Engineer: How does a nanobody grip a helical surface crowded with glutamates, whose charged tips prefer water? That is the problem at this site on large ribosomal subunit protein uL29.

The target sequence: MTILHPSEIRDMTPAEREAELEELETELLNSKAVQAAGGAPEDPGRIKEIRRAIARIKTIQREEGDLE

The starting nanobody: QVQLQESGGGLVQSGGSLRLSCAASRNILSFVSIGWYRQAPGNQRELVASIWNSGRTVYVDSVKGRFTISRDIAENTVYLQMNSLNPEDTAVYYCKGRDYANHESHSYWGKGTQVTVSS

In silico complex, binder last:
Amino acid sequence: MTILHPSEIRDMTPAEREAELEELETELLNSKAVQAAGGAPEDPGRIKEIRRAIARIKTIQREEGDLE
Amino acid sequence: QVQLQESGGGLVQSGGSLRLSCAASRNILSFVSIGWYRQAPGNQRELVASIWNSGRTVYVDSVKGRFTISRDIAENTVYLQMNSLNPEDTAVYYCKGRDYANHESHSYWGKGTQVTVSS
């Protein structure tokens, strides 16, 4: 399952890719904070999908030459 | 079924203002982002402005300082305030919502609203 395909990421502007990356990293960080506080964790499948999407965005940022 | 309904388009004189509204059929915080795109005749649809769930915004350079994207979460509505309009802004404006429901990315488009700026 892929929540963000490479073609979708390539269609984004550099600013959009950075915003998407920040959103996903924040979601991942919030999931860790809830778990550390004793709350129920996010669906493990969703966590895995988010991590994969983050990796894809970073790869495409490098390929496209986004200047972070 | 997700529905996005644009309104607020119309004919305006150069230098004028319009506010576009995009009413969503569900909680706008359930989208990863909601944005405005436009398409002038003979051109590809292009980004105008987008707002992420976190509140982060992105604008295309040609509208920075003139357009403002905002939202009213209680009303499930995203707005585009367009000031200092010029004829180059003439286009059909579309609202686009994106989410990651059901382990897939989804895009939802409104039907569009015409904005015409006369000289």

Analyst: It can offer polar partners to the carboxylates or cover the carbon stems beneath them. Every structure and binding change here is a computational prediction, not an observation. Numbering runs sequentially along each chain, with no antibody scheme.

Engineer: Take binder mutations S54Y and Y100F. S54 in CDR2 hydrogen-bonds to target E23, while Y100 in CDR3 bonds to target E20 and touches I3, L4 and L24.

Analyst: Predicted affinity decreases sharply against the start, our first incumbent. No reliable complex emerges, and the two effects cannot be separated.

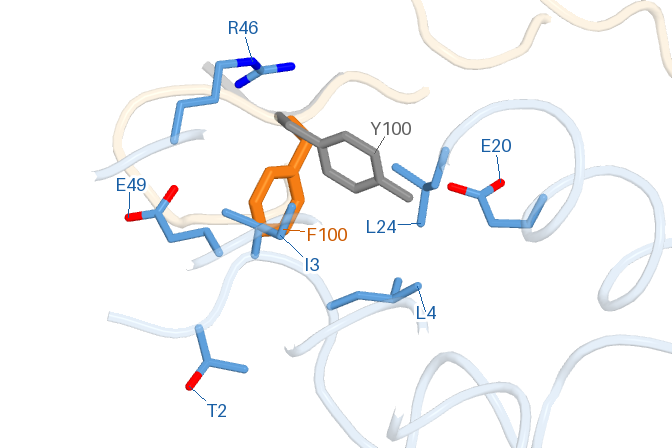
Y100F overlaid on the earlier pose, with the old side chain gray, the new one orange and target residues, including I3, L4, E20 and L24, blue. Throughout, dashed lines are the polar contacts of just the one model drawn; the text counts only contacts that most of the models share.

Engineer: And Y100F alone, at that same contact with target E20?

Analyst: It is computed to be highly unfavorable, with no dependable pose. Only the hydroxyl is removed, so its bond to E20 probably matters.

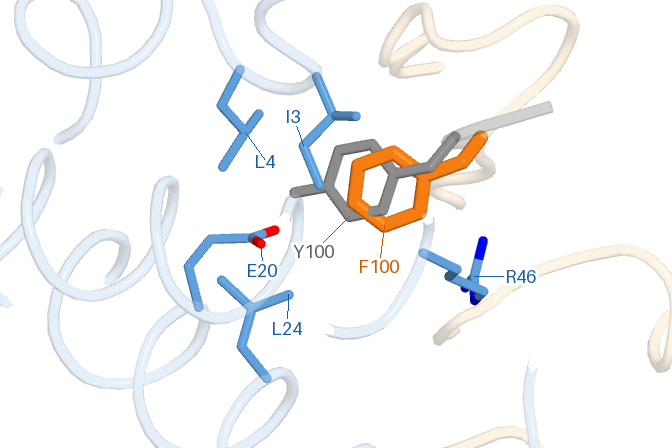
Y100F with target I3, L4, E20, L24 and R46.

Engineer: What about S54I with R56I? The serine bonds to target E23, and the arginine touches target A19 and forms a salt bridge with E22.

Analyst: Predicted binding is improved, and this variant becomes the incumbent. I54 lies against target E22, E23 and T26, keeping its backbone bond to E23, and I56 covers target A19 and E22. Binder N53 gains a backbone bond to E23. Covering glutamate stems plausibly repays the lost salt bridge, though neither mutation can take sole credit.

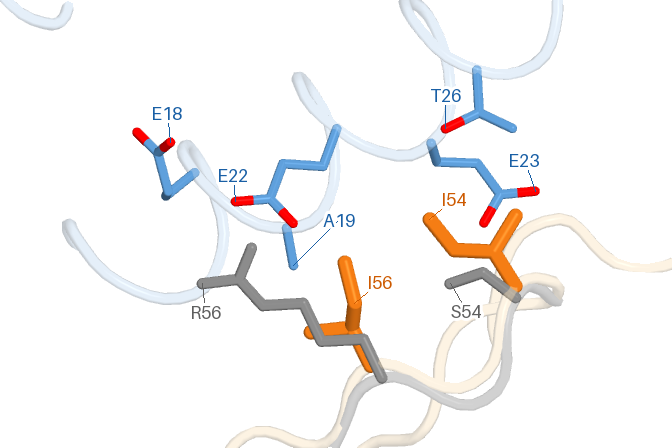
S54I and R56I with target A19, E22, E23 and T26.

Engineer: In CDR3, H103 touches target M1 and bonds to E49, and S105 bonds to target E8 and the I3 backbone. What do H103M and S105M do?

Analyst: Predicted binding is essentially unchanged, so the incumbent stays. M103 meets target G45 and R46, and M105 rests on target E8. The new packing may offset the lost hydrogen bonds.

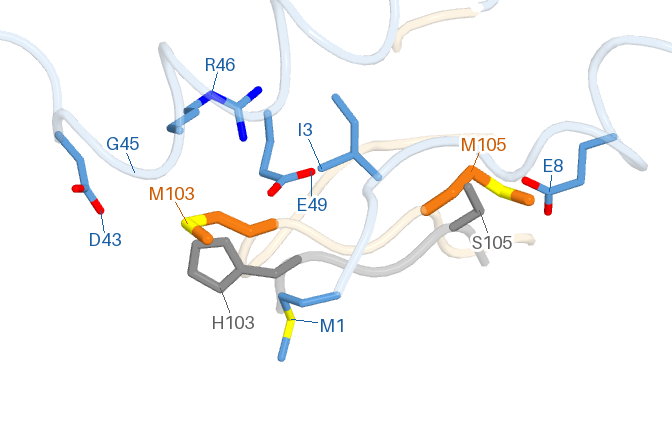
H103M and S105M with target M1, I3, E8, G45, R46 and E49.

Engineer: Binder N53 bonds to target E23 through both backbone and side chain. How does N53F fare?

Analyst: It is predicted to be severely damaging, and the binder cannot be placed with confidence. A phenyl ring cannot replace the amide's hydrogen bond and may crowd the loop.

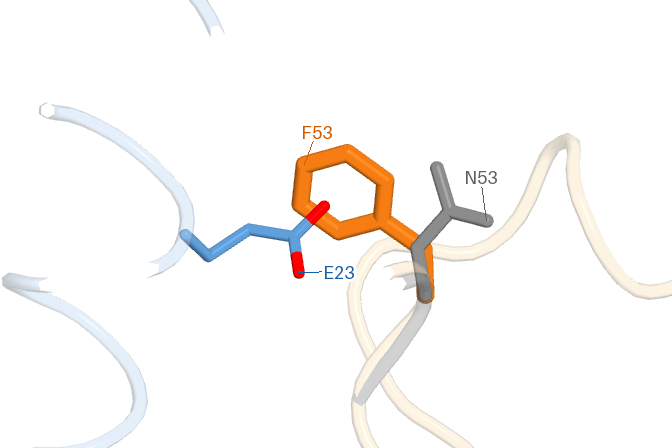
N53F overlaid on the earlier pose, with target E23.

Engineer: Consider V32L with I54F. V32 in CDR1 touches target E23, and I54 covers target E22, E23 and T26.

Analyst: Predicted binding is greatly reduced, leaving no trustworthy structure. Both side chains grow beside E23, so crowding by either is possible.

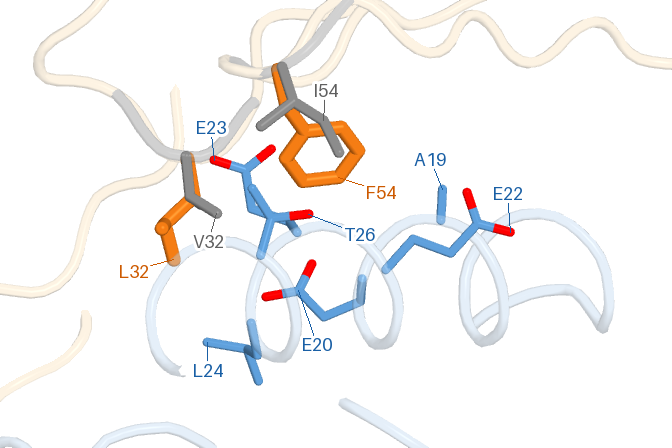
V32L and I54F overlaid on the earlier pose, with target E22, E23 and T26.

Engineer: What of W52R with N53R? W52 spans target E16, A19, E20 and E23 and bonds to E20, while N53 bonds to target E23.

Analyst: The pair is computed to be strongly unfavorable, and its placement is uncertain. Positive charge near these glutamates apparently cannot substitute for the original side chains' fit.

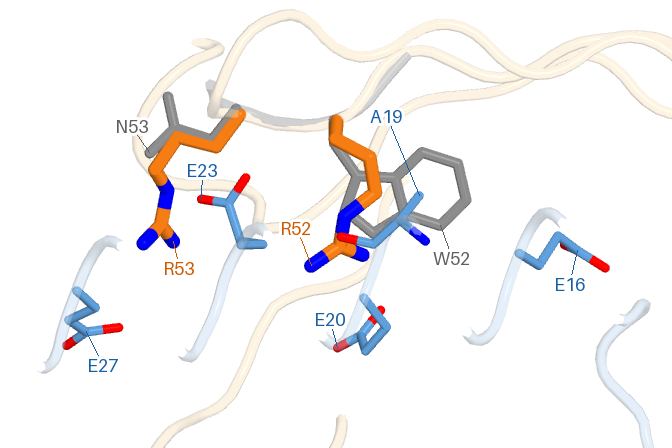
W52R and N53R overlaid on the earlier pose, with target E16, A19, E20 and E23.

Engineer: Binder V58 rests against target A15. What happens with V58S?

Analyst: Predicted affinity decreases steeply, and no clear binding mode remains. Small, polar serine probably gives up a useful hydrophobic contact.

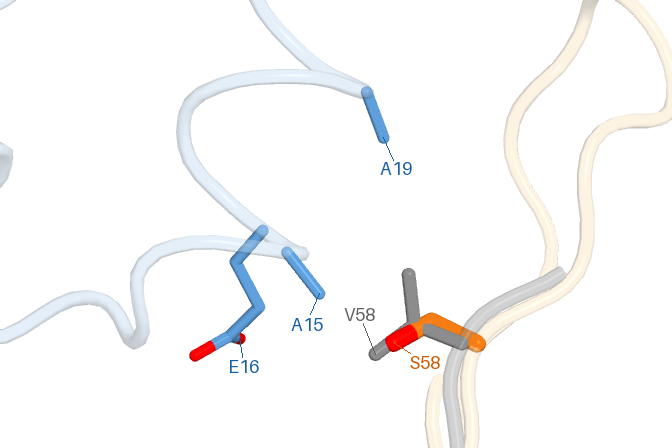
V58S overlaid on the earlier pose, with target A15, E16 and A19.

Engineer: And I54L with S105A? The isoleucine covers target E22, E23 and T26, and the serine bonds to target I3 and E8.

Analyst: Together they are predicted to be very damaging, with no reliable pose. Alanine offers neither serine's hydroxyl nor methionine's reach, but this pair cannot tell us which mutation is responsible.

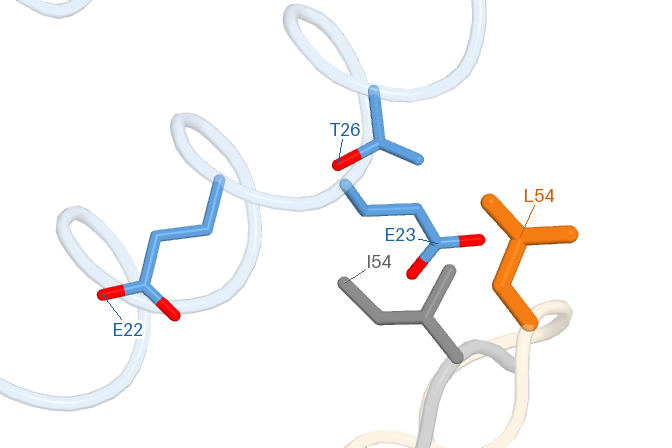
I54L with target E22, E23 and T26.

Engineer: How about W52L with V58Y, changing the ring over target E16, A19, E20 and E23 and the valine on A15?

Analyst: Predicted binding is much reduced, and the complex is unresolved. Leucine may cover too little of the helix, tyrosine may be too bulky, or both.

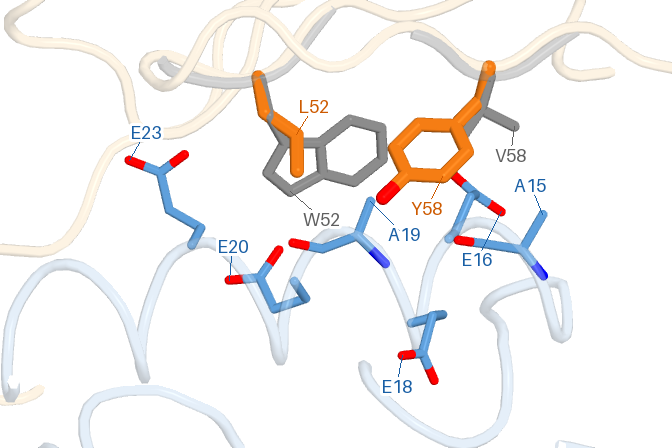
W52L and V58Y overlaid on the earlier pose, with target A15, E16, A19, E20 and E23.

Engineer: What does I54V do at the contact with target E22, E23 and T26?

Analyst: Predicted affinity decreases. Valine keeps E23 and T26 but no longer reaches E22, suggesting that length helps here. Elsewhere, binder W52 loses its bond to target E20, and binder S105 gains a backbone bond with target I3.

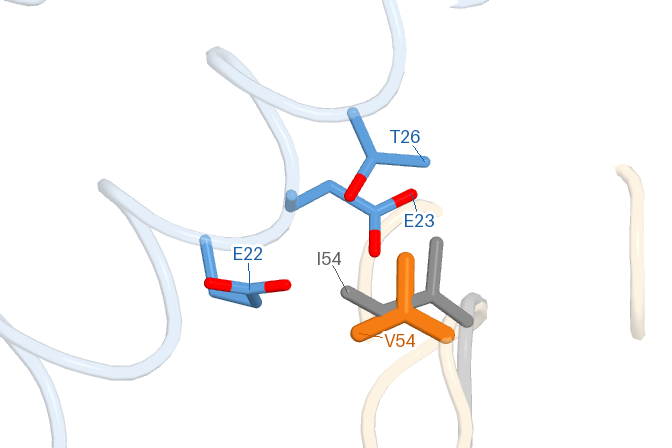
I54V with target E22, E23 and T26.

Engineer: In the incumbent, Y100 touches target I3 and L4 and bonds to E20. What about Y100H?

Analyst: Predicted affinity increases, making this the incumbent. Histidine keeps the I3 contact and E20 bond, and its backbone bonds to target R46. Binder S105 gains a backbone bond with target T2, while W52 loses its bond to target E20. The smaller ring may settle better while supplying the donor that phenylalanine lacks.

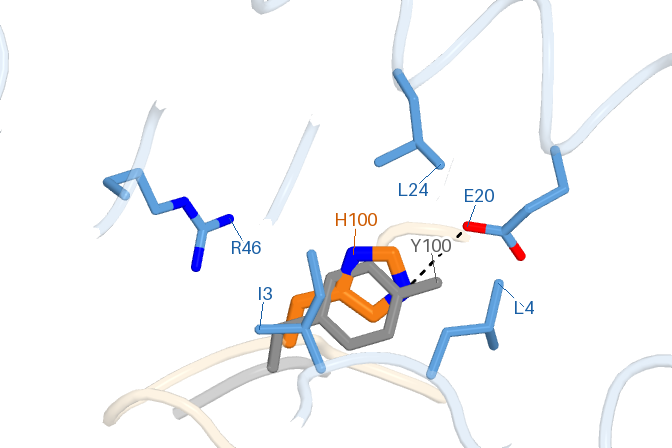
Y100H with target I3, L4, E20, L24 and R46.

Engineer: W52 still lies across target E16, A19, E20 and E23. How does W52K compare?

Analyst: It is computed to be very unfavorable, without a credible docked arrangement. Lysine complements the charge but presumably cannot reproduce the broad, flat contact.

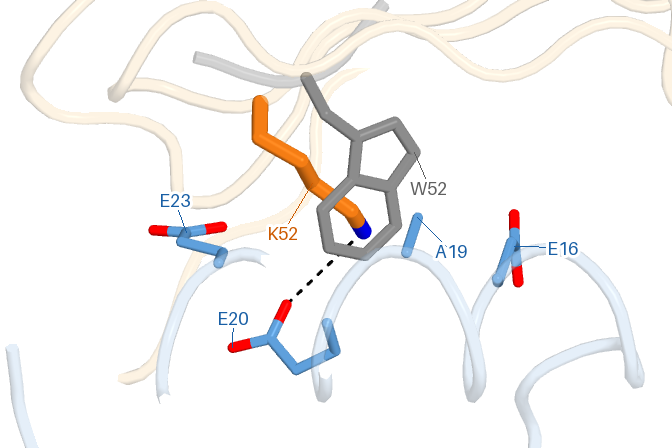
W52K with target E16, A19, E20 and E23.

Engineer: Take I54L with H103Q. I54 covers target E22, E23 and T26, and H103 touches and bonds to target E49.

Analyst: This variant is predicted to be advantageous and becomes the incumbent. Leucine keeps isoleucine's contacts, while glutamine bonds to target D43 and leans on R46. Those new partners may explain the gain, though neither mutation is isolated. Leucine is acceptable here, which casts suspicion on S105A in the earlier pair.

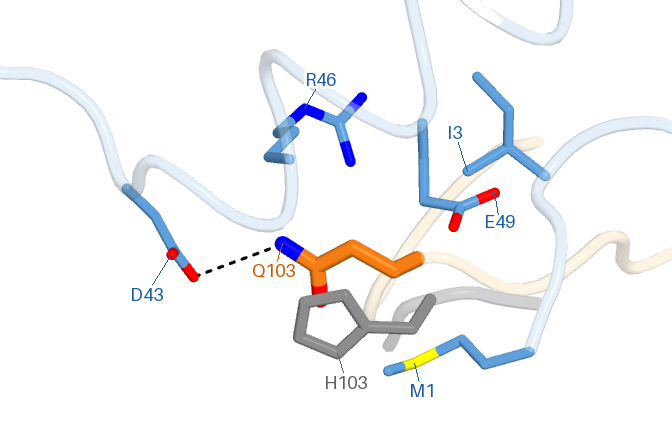
H103Q with target M1, I3, D43, R46 and E49.

Engineer: And W52F, on that stretch of target E16, A19, E20 and E23?

Analyst: Predicted binding is sharply reduced, and the pose becomes unreliable. Aromatic character alone seems insufficient, so the larger indole surface probably matters.

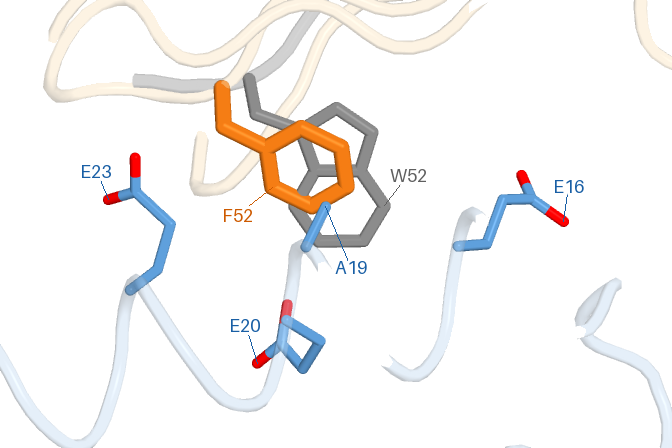
W52F with target E16, A19, E20 and E23.

Engineer: What about V32T with L54I? Both original residues touch target E23, and the leucine also meets E22 and T26.

Analyst: Predicted affinity decreases greatly. The new residues keep those contacts, which leaves the drop unexplained locally. Farther away, binder H100 loses its bond to target E20, and binder Q103 its bond to target D43. Since isoleucine serves in earlier incumbents, polar threonine is the likelier cause, though that is an inference.

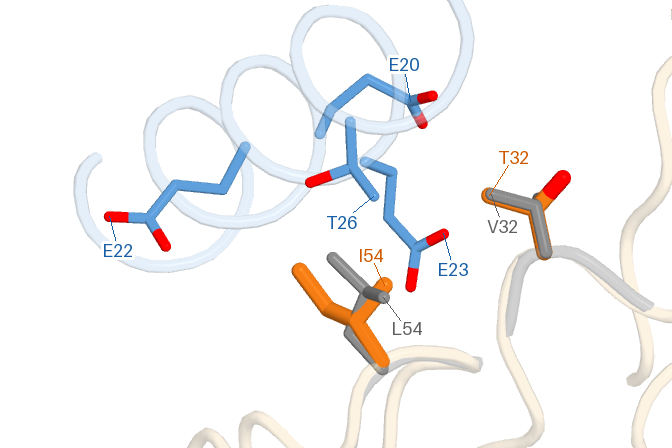
V32T and L54I with target E20, E22, E23 and T26.

Engineer: H100 bonds to target I3, E20 and R46, and S105 to target T2 and E8. What do H100W and S105R give?

Analyst: The combination is predicted to be highly damaging. Tryptophan keeps the E20 bond and touches target I3, E23, L24 and E27, and arginine forms a salt bridge with E8. However, binder Q103 loses target D43 and R46, and binder V58 loses target E16. The added bulk may shift the binder off its other contacts.

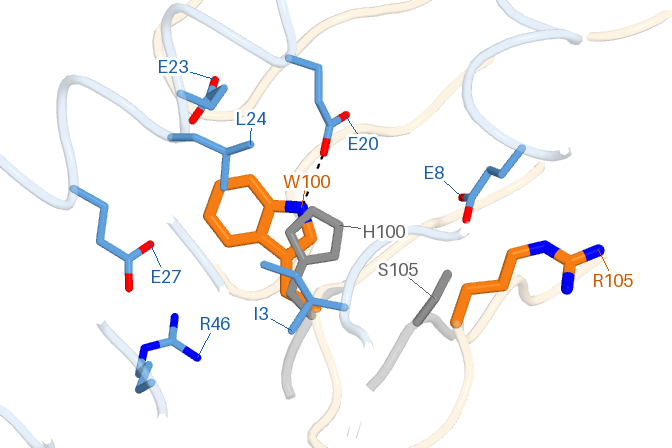
H100W and S105R with target I3, E8, E20, E23, L24, E27 and R46.

Engineer: And V32D with S105E, where valine touches target E23 and serine bonds to target T2 and E8?

Analyst: That is computed to be strongly unfavorable, with no convincing complex. Each mutation puts a carboxylate near a target glutamate, so repulsion is a likely reason.

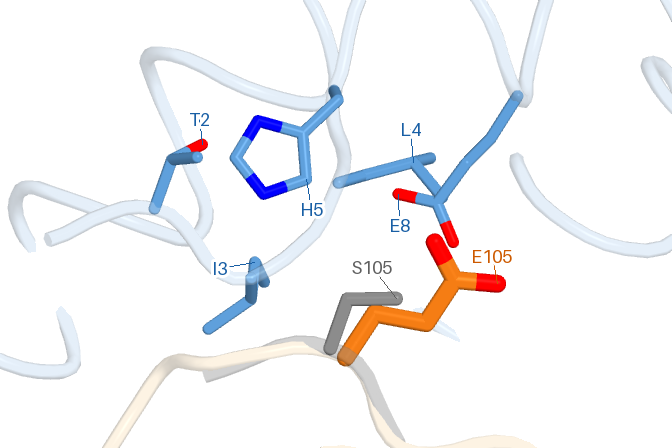
S105E overlaid on the earlier pose, with target T2, I3, L4, H5 and E8.

Engineer: Which design comes out best overall?

Analyst: The incumbent carrying S54L, R56I, Y100H and H103Q. Its predicted binding is greatly improved over the start, and its interface is modelled with confidence.

Its sequence: QVQLQESGGGLVQSGGSLRLSCAASRNILSFVSIGWYRQAPGNQRELVASIWNLGITVYVDSVKGRFTISRDIAENTVYLQMNSLNPEDTAVYYCKGRDHANQESHSYWGKGTQVTVSS

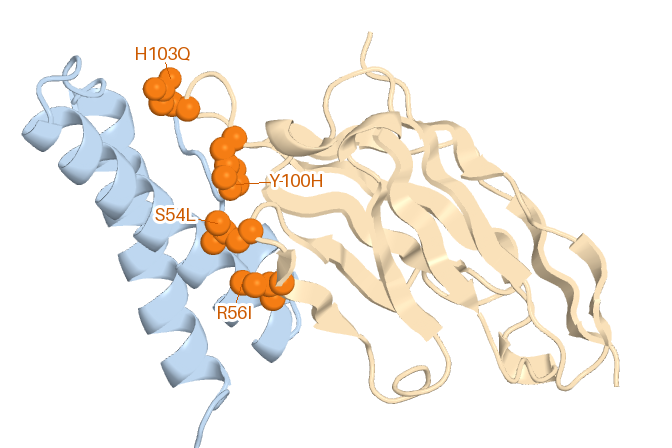
The final complex, with the target pale blue, the binder pale orange and side chains that differ from the start as orange spheres.

Engineer: So what does this target want from a binder?

Analyst: The predictions favor nonpolar cover along the acidic helix: tryptophan at binder position 52, leucine or isoleucine at 54, isoleucine at 56, and valines at 32 and 58. Around that cover they favor well-placed polar groups. Binder R98 and H100 engage target E20, and N53 holds target E23 through its backbone. Binder Q103 reaches target D43, and S105 meets target T2 and E8, although these two positions tolerate methionines together.

They argue against replacing W52, shortening 54, putting serine at 58 or phenylalanine at 53, and removing the donor at 100. Paired mutations also caution against added bulk and acidic side chains near the glutamates. Positive charge alone does not appear to be enough on this surface, where the predictions favor side chains that fit.